# A nanobody against molybdenum cofactor cytidylyltransferase

The surface this nanobody covers is a patch of loops and helices on molybdenum cofactor cytidylyltransferase from an Acidobacteriota bacterium. It mixes aromatic, aliphatic and charged side chains and includes a stretch near the C-terminus. All structures and binding effects here are computed estimates that only experiments could confirm.

Target sequence: MKRVAGLILAAGKSERMGSPKPLLRIYGRTFLEHIASEAQQSNLTEVKIVLGFRAELILERLPQLRQYVIINPKYEKGQLSSLISGLKTLEGASLDGVMPFLVDHPFVNRQLINQLVDSFSNHDNPIVTPTYRKKRGHPLIFGDELFPELLNAPVDQGAQVVVRKYQDKILHVETDEAGILLDIDTPKAYQEYVLNRRTLNGD

Starting nanobody: QVQLVESGGGLVQSGDSLRLSCTASGRTISGFFMGWYRQAPGKRRELVADIIPGIGTLYADSVKGRFTISRDNTKDTVYLQMNSLKPEDTAVYYCNALDPEDKKNYWGKGTQVTVSS

Residues are numbered sequentially along each chain, without an antibody numbering scheme. Each step makes substitutions in the current lead, the best nanobody so far, and is compared with it.

## Leucine 52, serine 96 and phenylalanine 98

Is a variant with leucine in place of Ile52, serine in place of Asn96 and phenylalanine in place of Leu98 better, worse or tied? The prediction is a tie, so the starting design stays.

In CDR2, Ile52 rests against the target's Tyr27 and Phe107, whereas leucine keeps only Tyr27. The binder shifts, and both CDR3 positions trade the target's Arg198 for Arg197. Gains and losses seem to cancel.

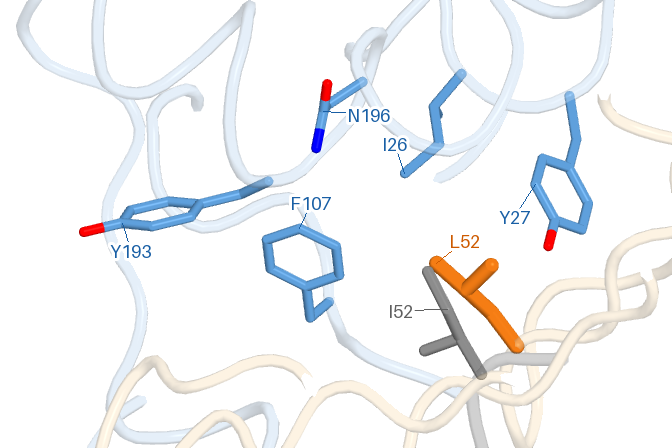
Leucine in place of Ile52 near the target's Tyr27 and Phe107, with the old side chain gray, the new one orange and target residues blue. Dashes in these pictures mark polar contacts in a single prediction; only those that persist from model to model count as bonds in the text.

## Glutamate 52, phenylalanine 98 and threonine 105

Do glutamate in place of Ile52, phenylalanine in place of Leu98 and threonine in place of Asn105 make a stronger binder? No, it is predicted to be far weaker.

No reliable pose emerges. Burying a charge against the target's Tyr27 and Phe107 is plausibly costly, but the CDR3 substitutions also alter residues that touch its Arg198.

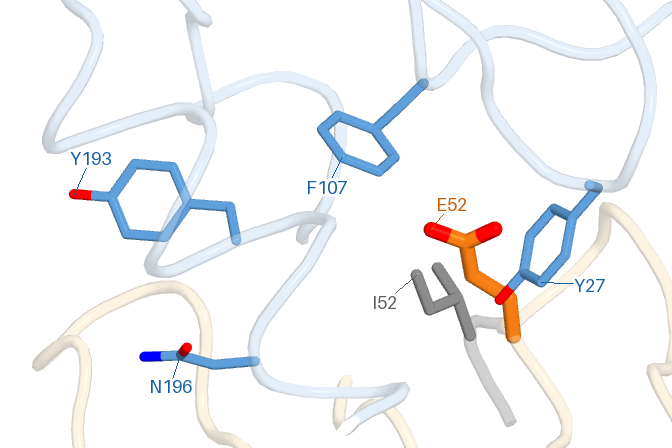
Glutamate in place of Ile52, with the target's Tyr27 and Phe107.

## Aspartate 30, glutamate 50 and lysine 98

Would aspartate in place of Ser30, glutamate in place of Asp50 and lysine in place of Leu98 compromise the binder's hold? Yes, severely, according to the prediction.

The binder's placement becomes uncertain. Asp50 hydrogen-bonds to the target's Tyr27 and Asn196, and a longer side chain may overshoot. The other substitutions risk repulsion, putting an acid near the target's Asp176 and a base near its Arg198.

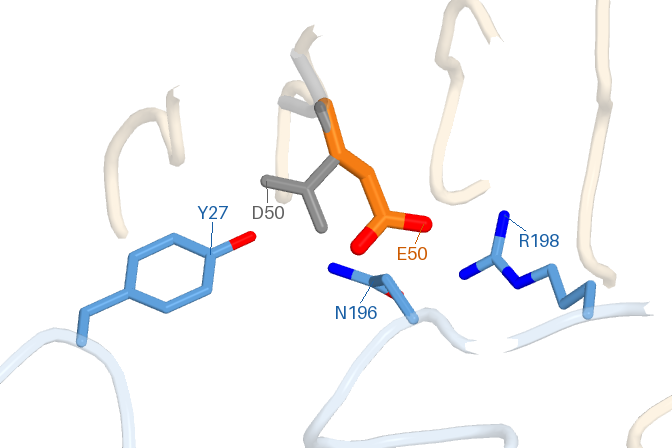
Glutamate in place of Asp50, laid onto the earlier design's pose beside the target's Tyr27, Asn196 and Arg198.

## Tryptophan 52

Does tryptophan in place of Ile52 rate as better, worse or a tie? Far worse, in the computed comparison.

This substitution alone leaves no dependable pose. The space by the target's Tyr27 and Phe107 probably suits a medium-sized hydrophobic side chain and cannot fit a double ring.

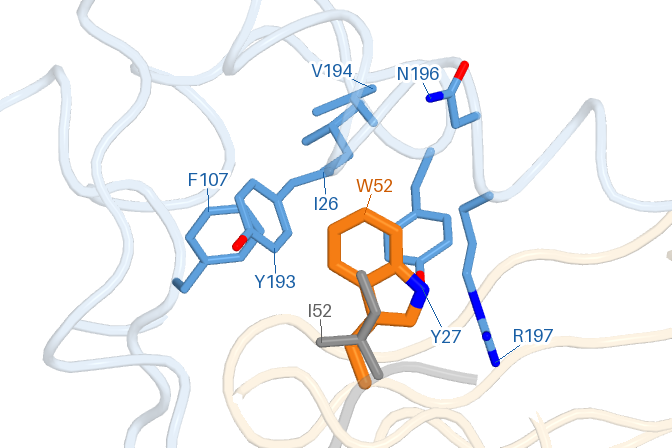
Tryptophan in place of Ile52 among the target's Ile26, Tyr27, Phe107 and Tyr193.

## Proline 54

Is the variant with proline in place of Gly54 a stronger binder? No, it is predicted to be weaker.

This CDR2 glycine only grazes the target's Asn109 and Glu177, and the variant has no clear pose. Proline restricts the backbone, which may not suit the loop as it sits in this lead.

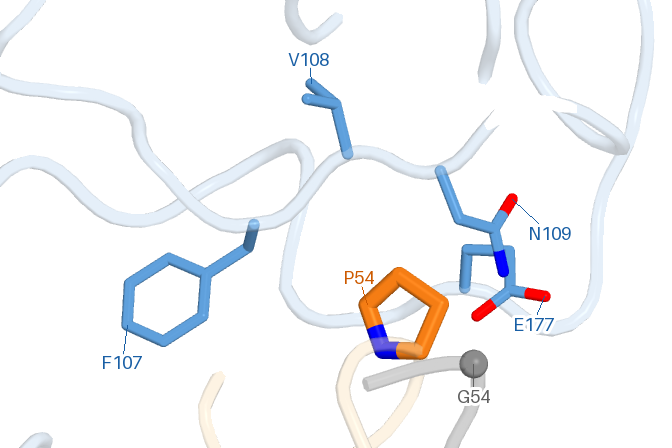
Proline in place of Gly54 near the target's Phe107, Val108, Asn109 and Glu177.

## Phenylalanine 101

Would phenylalanine in place of Glu101 compromise the hold? Unlikely; the hold is predicted to tighten, and this variant becomes the current lead.

In CDR3, Glu101 forms salt bridges with the target's Arg133 and Lys135 and lies against its Tyr132 and Leu181. Phenylalanine gives up the bridges but touches the same residues. Covering their nonpolar parts is apparently worth more than charge pairing, which water competes with.

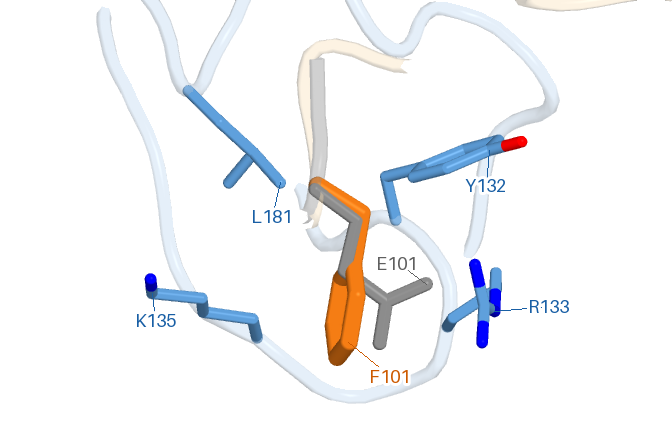
Phenylalanine in place of Glu101, with the target's Tyr132, Arg133, Lys135 and Leu181.

## Proline 54, phenylalanine 98 and valine 100

Do proline in place of Gly54, phenylalanine in place of Leu98 and valine in place of Pro100 come out better, worse or level? The modelled result is far worse.

The variant finds no convincing position. Pro100 had rested on the target's Ala178 and Leu182, so replacing it could matter, though proline at 54 is also suspect after its showing alone.

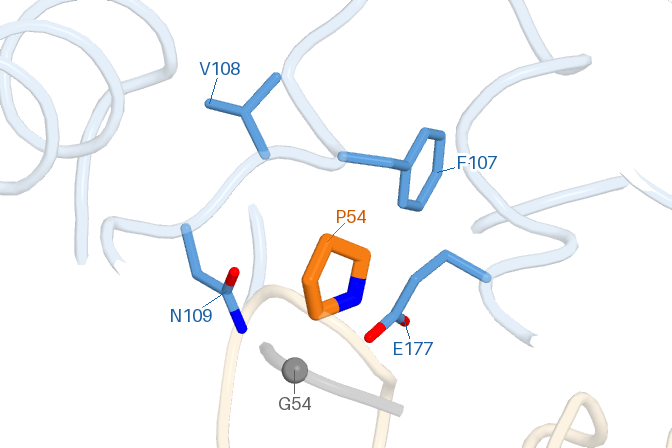
Proline in place of Gly54 beside the target's Val108, Asn109 and Glu177.

## Aspartate 28, phenylalanine 98 and valine 100

Do aspartate in place of Thr28, phenylalanine in place of Leu98 and valine in place of Pro100 give a stronger binder? Yes, it is predicted to be stronger, and all three carry forward.

In CDR1, Thr28 has no lasting contact, whereas aspartate forms a salt bridge with the target's Arg133. The binder shifts, with Phe98 against the target's Tyr193. Val100 keeps the contact with Leu182, and its backbone hydrogen-bonds to Tyr193. The CDR3 pair is evidently acceptable here, though no single substitution can claim the gain.

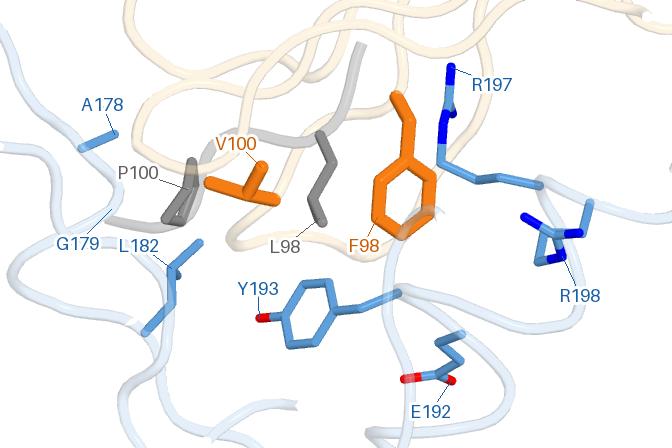
Valine in place of Pro100 and phenylalanine in place of Leu98, with the target's Leu182, Tyr193 and Arg197.

## Valine 31

Would valine in place of Gly31 compromise the hold? Yes, the prediction is a looser hold.

The backbone of Gly31, in CDR1, hydrogen-bonds to the target's Tyr132. Valine instead reaches Ala178, Leu181 and Leu182, but the binder moves and its Phe33 loses the target's Leu182 and Arg197. The added bulk seems to displace more useful contacts.

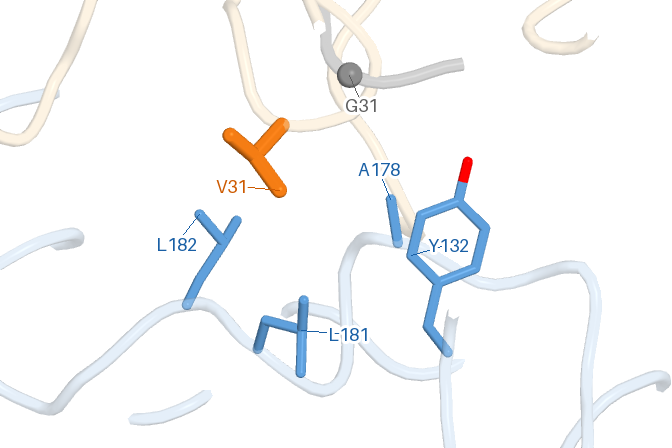
Valine in place of Gly31 among the target's Tyr132, Ala178, Leu181 and Leu182.

## Asparagine 50, methionine 56 and methionine 100

Is a variant with asparagine in place of Asp50, methionine in place of Gly56 and methionine in place of Val100 better, worse or tied? It is predicted to be far worse.

No trustworthy pose results. In the current lead, Asp50 forms a salt bridge with the target's Arg197, which neutral asparagine cannot do. The methionines may also crowd the target's Tyr27 and Leu182.

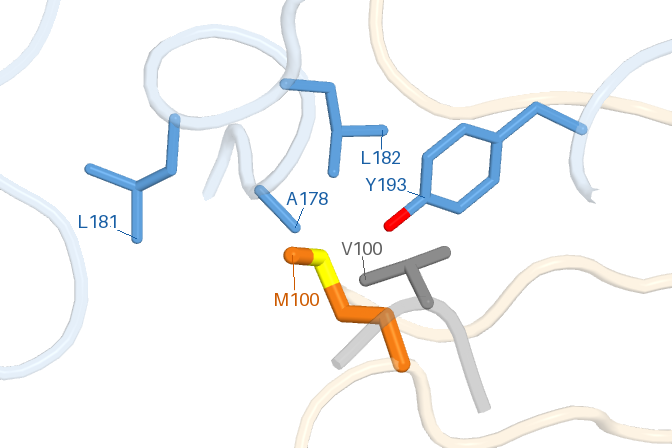
Methionine in place of Val100 near the target's Ala178, Leu181, Leu182 and Tyr193.

## Proline 54, glutamate 102 and glutamine 104

Do proline in place of Gly54, glutamate in place of Asp102 and glutamine in place of Lys104 strengthen binding? No, modelled binding is much weaker.

The pose is unresolved. The backbone of Gly54 now hydrogen-bonds to the target's His34 and Val108, an arrangement proline could disturb. Neither CDR3 residue touches the target consistently, so contacts say little about their role.

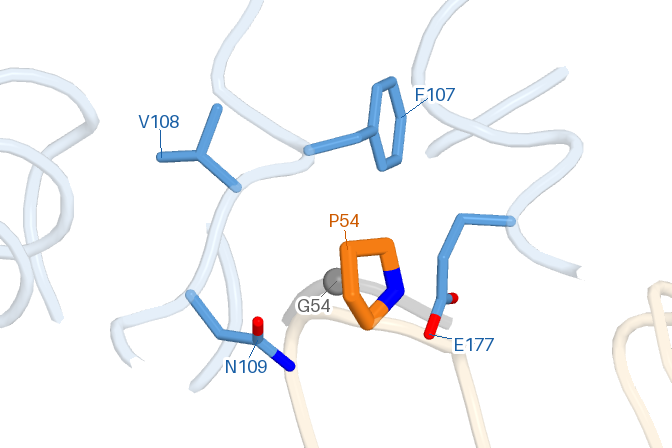
Proline in place of Gly54, with the target's Phe107, Val108 and Asn109.

## Proline 54, aspartate 58 and glutamine 104

Would proline in place of Gly54, aspartate in place of Leu58 and glutamine in place of Lys104 compromise the hold? Unlikely; it is predicted to tighten greatly, and this variant becomes the current lead.

In CDR2, Asp58 keeps leucine's contact with the target's Tyr27 and adds a salt bridge to Arg198. Pro54 now nestles against the target's Phe107, Val108, Asn109 and Glu177, while Gln104 makes no lasting contact.

The previous variant differs only at positions 58 and 102. The new bridge may therefore secure a pose in which proline fits, although keeping Asp102 could also matter.

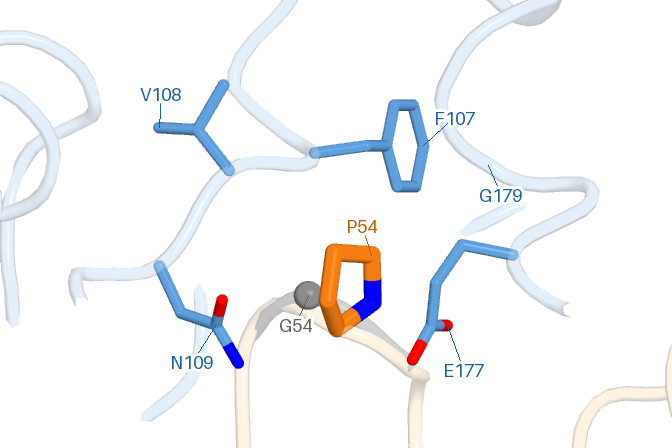
Proline in place of Gly54 by the target's Phe107, Val108, Asn109 and Glu177.

## Tryptophan 33, lysine 35 and threonine 50

Are tryptophan in place of Phe33, lysine in place of Gly35 and threonine in place of Asp50 better, worse or a tie? The computed outcome is far worse.

Trp33 and Lys35 gain hydrogen bonds to the target's Glu177 and Asn196, respectively. However, all three positions lose its Arg197, and the shifted binder also loses the bridge from Asp28 to the target's Arg133. The new bonds apparently cannot repay these losses.

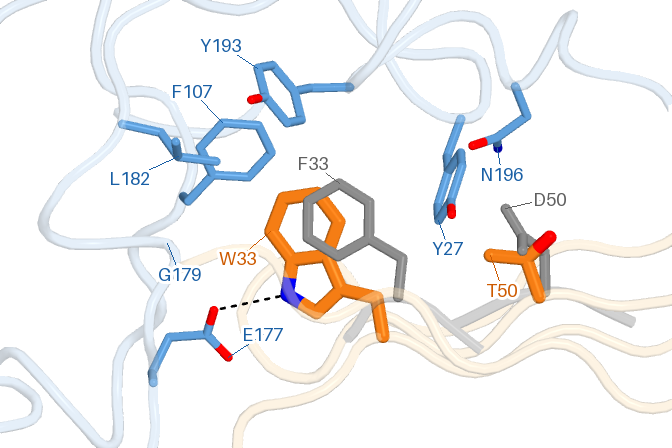
Tryptophan in place of Phe33 and threonine in place of Asp50, with the target's Tyr27, Phe107, Glu177 and Tyr193.

## Histidine 33, alanine 35 and tryptophan 103

Do histidine in place of Phe33, alanine in place of Gly35 and tryptophan in place of Lys103 make a stronger binder? No, a much weaker one is predicted.

The variant cannot be placed reliably. Phe33, in CDR1, lies among the target's Phe107, Leu182, Tyr193 and Arg197, a setting that may suit polar histidine poorly. Replacing Lys103 also removes a salt bridge to the target's Glu192.

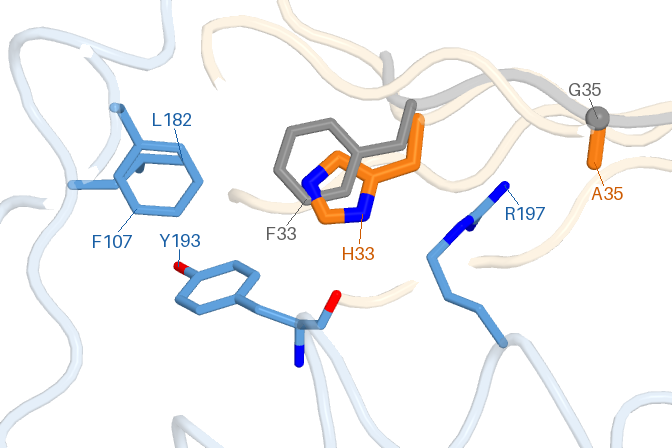
Histidine in place of Phe33 and alanine in place of Gly35, laid onto the earlier design's pose by the target's Phe107, Leu182, Tyr193 and Arg197.

## Threonine 30, tryptophan 98 and leucine 101

Would threonine in place of Ser30, tryptophan in place of Phe98 and leucine in place of Phe101 compromise the hold? Yes, the prediction has it weakening.

Thr30 loses serine's hydrogen bond to the target's Arg133. Trp98 adds contact with the target's Leu182, but the binder's Phe33 and Val100 lose contacts with its Tyr193. Leu101 only brushes the target's Tyr132 and Leu181, suggesting that the larger ring fills this site better.

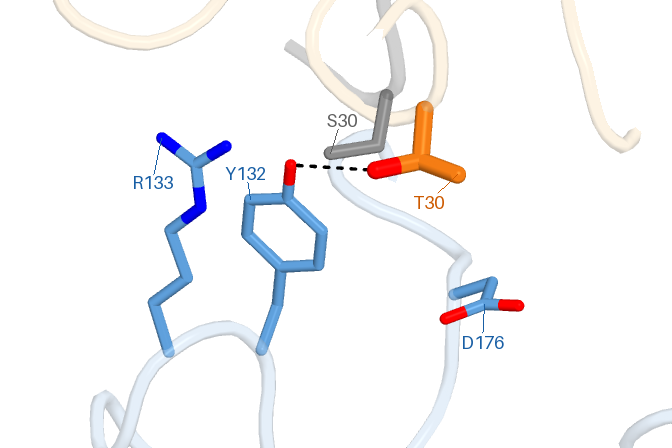
Threonine in place of Ser30 beside the target's Tyr132, Arg133 and Asp176.

## Serine 31

Is serine in place of Gly31 better, worse or a tie? It is a predicted tie, and the current lead stays.

The backbone hydrogen bond to the target's Tyr132 gives way to faint contact with Tyr132 and Ala178. Despite this and other lost contacts, a small side chain seems tolerable where valine is not.

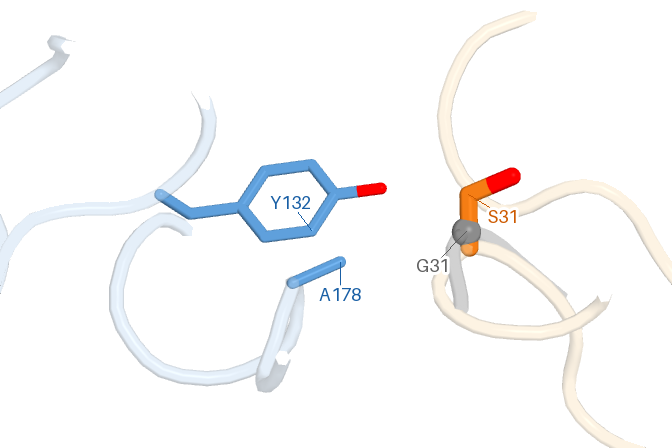
Serine in place of Gly31 near the target's Tyr132 and Ala178.

## The resulting design and what the target wants

The best design overall carries Asp28, Pro54, Asp58, Phe98, Val100, Phe101 and Gln104, and is predicted to bind far better than the starting nanobody.

Final nanobody: QVQLVESGGGLVQSGDSLRLSCTASGRDISGFFMGWYRQAPGKRRELVADIIPPIGTDYADSVKGRFTISRDNTKDTVYLQMNSLKPEDTAVYYCNAFDVFDKQNYWGKGTQVTVSS

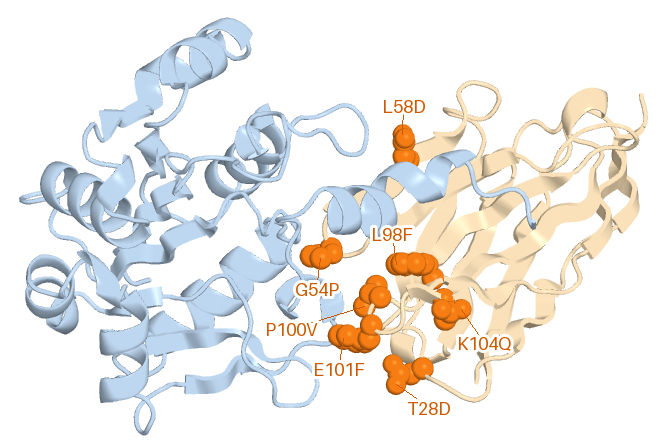
The whole final complex, with the target pale blue, the binder pale orange and side chains that differ from the start as orange spheres.

The predictions favor a hydrophobic core supported by matched charges. The binder's Phe33 and Ile52 cover the target's Phe107, while its Phe98 and Val100 meet the target's Tyr193 and Leu182. The clearest single gain is an aromatic ring at binder position 101, against the target's Tyr132 and Leu181.

Aspartates at binder positions 28, 50 and 58 pair with the target's Arg133, Arg197 and Arg198, respectively, and the binder's Lys103 pairs with the target's Glu192. These assignments rest on contacts and grouped substitutions, so their individual worth is uncertain.

The predictions argue against bulk at binder positions 31 and 52 and, less directly, against charge at 52 or replacing Phe33 or Asp50. Proline at 54 depends on its surroundings and is favored only in the variant that also carries Asp58.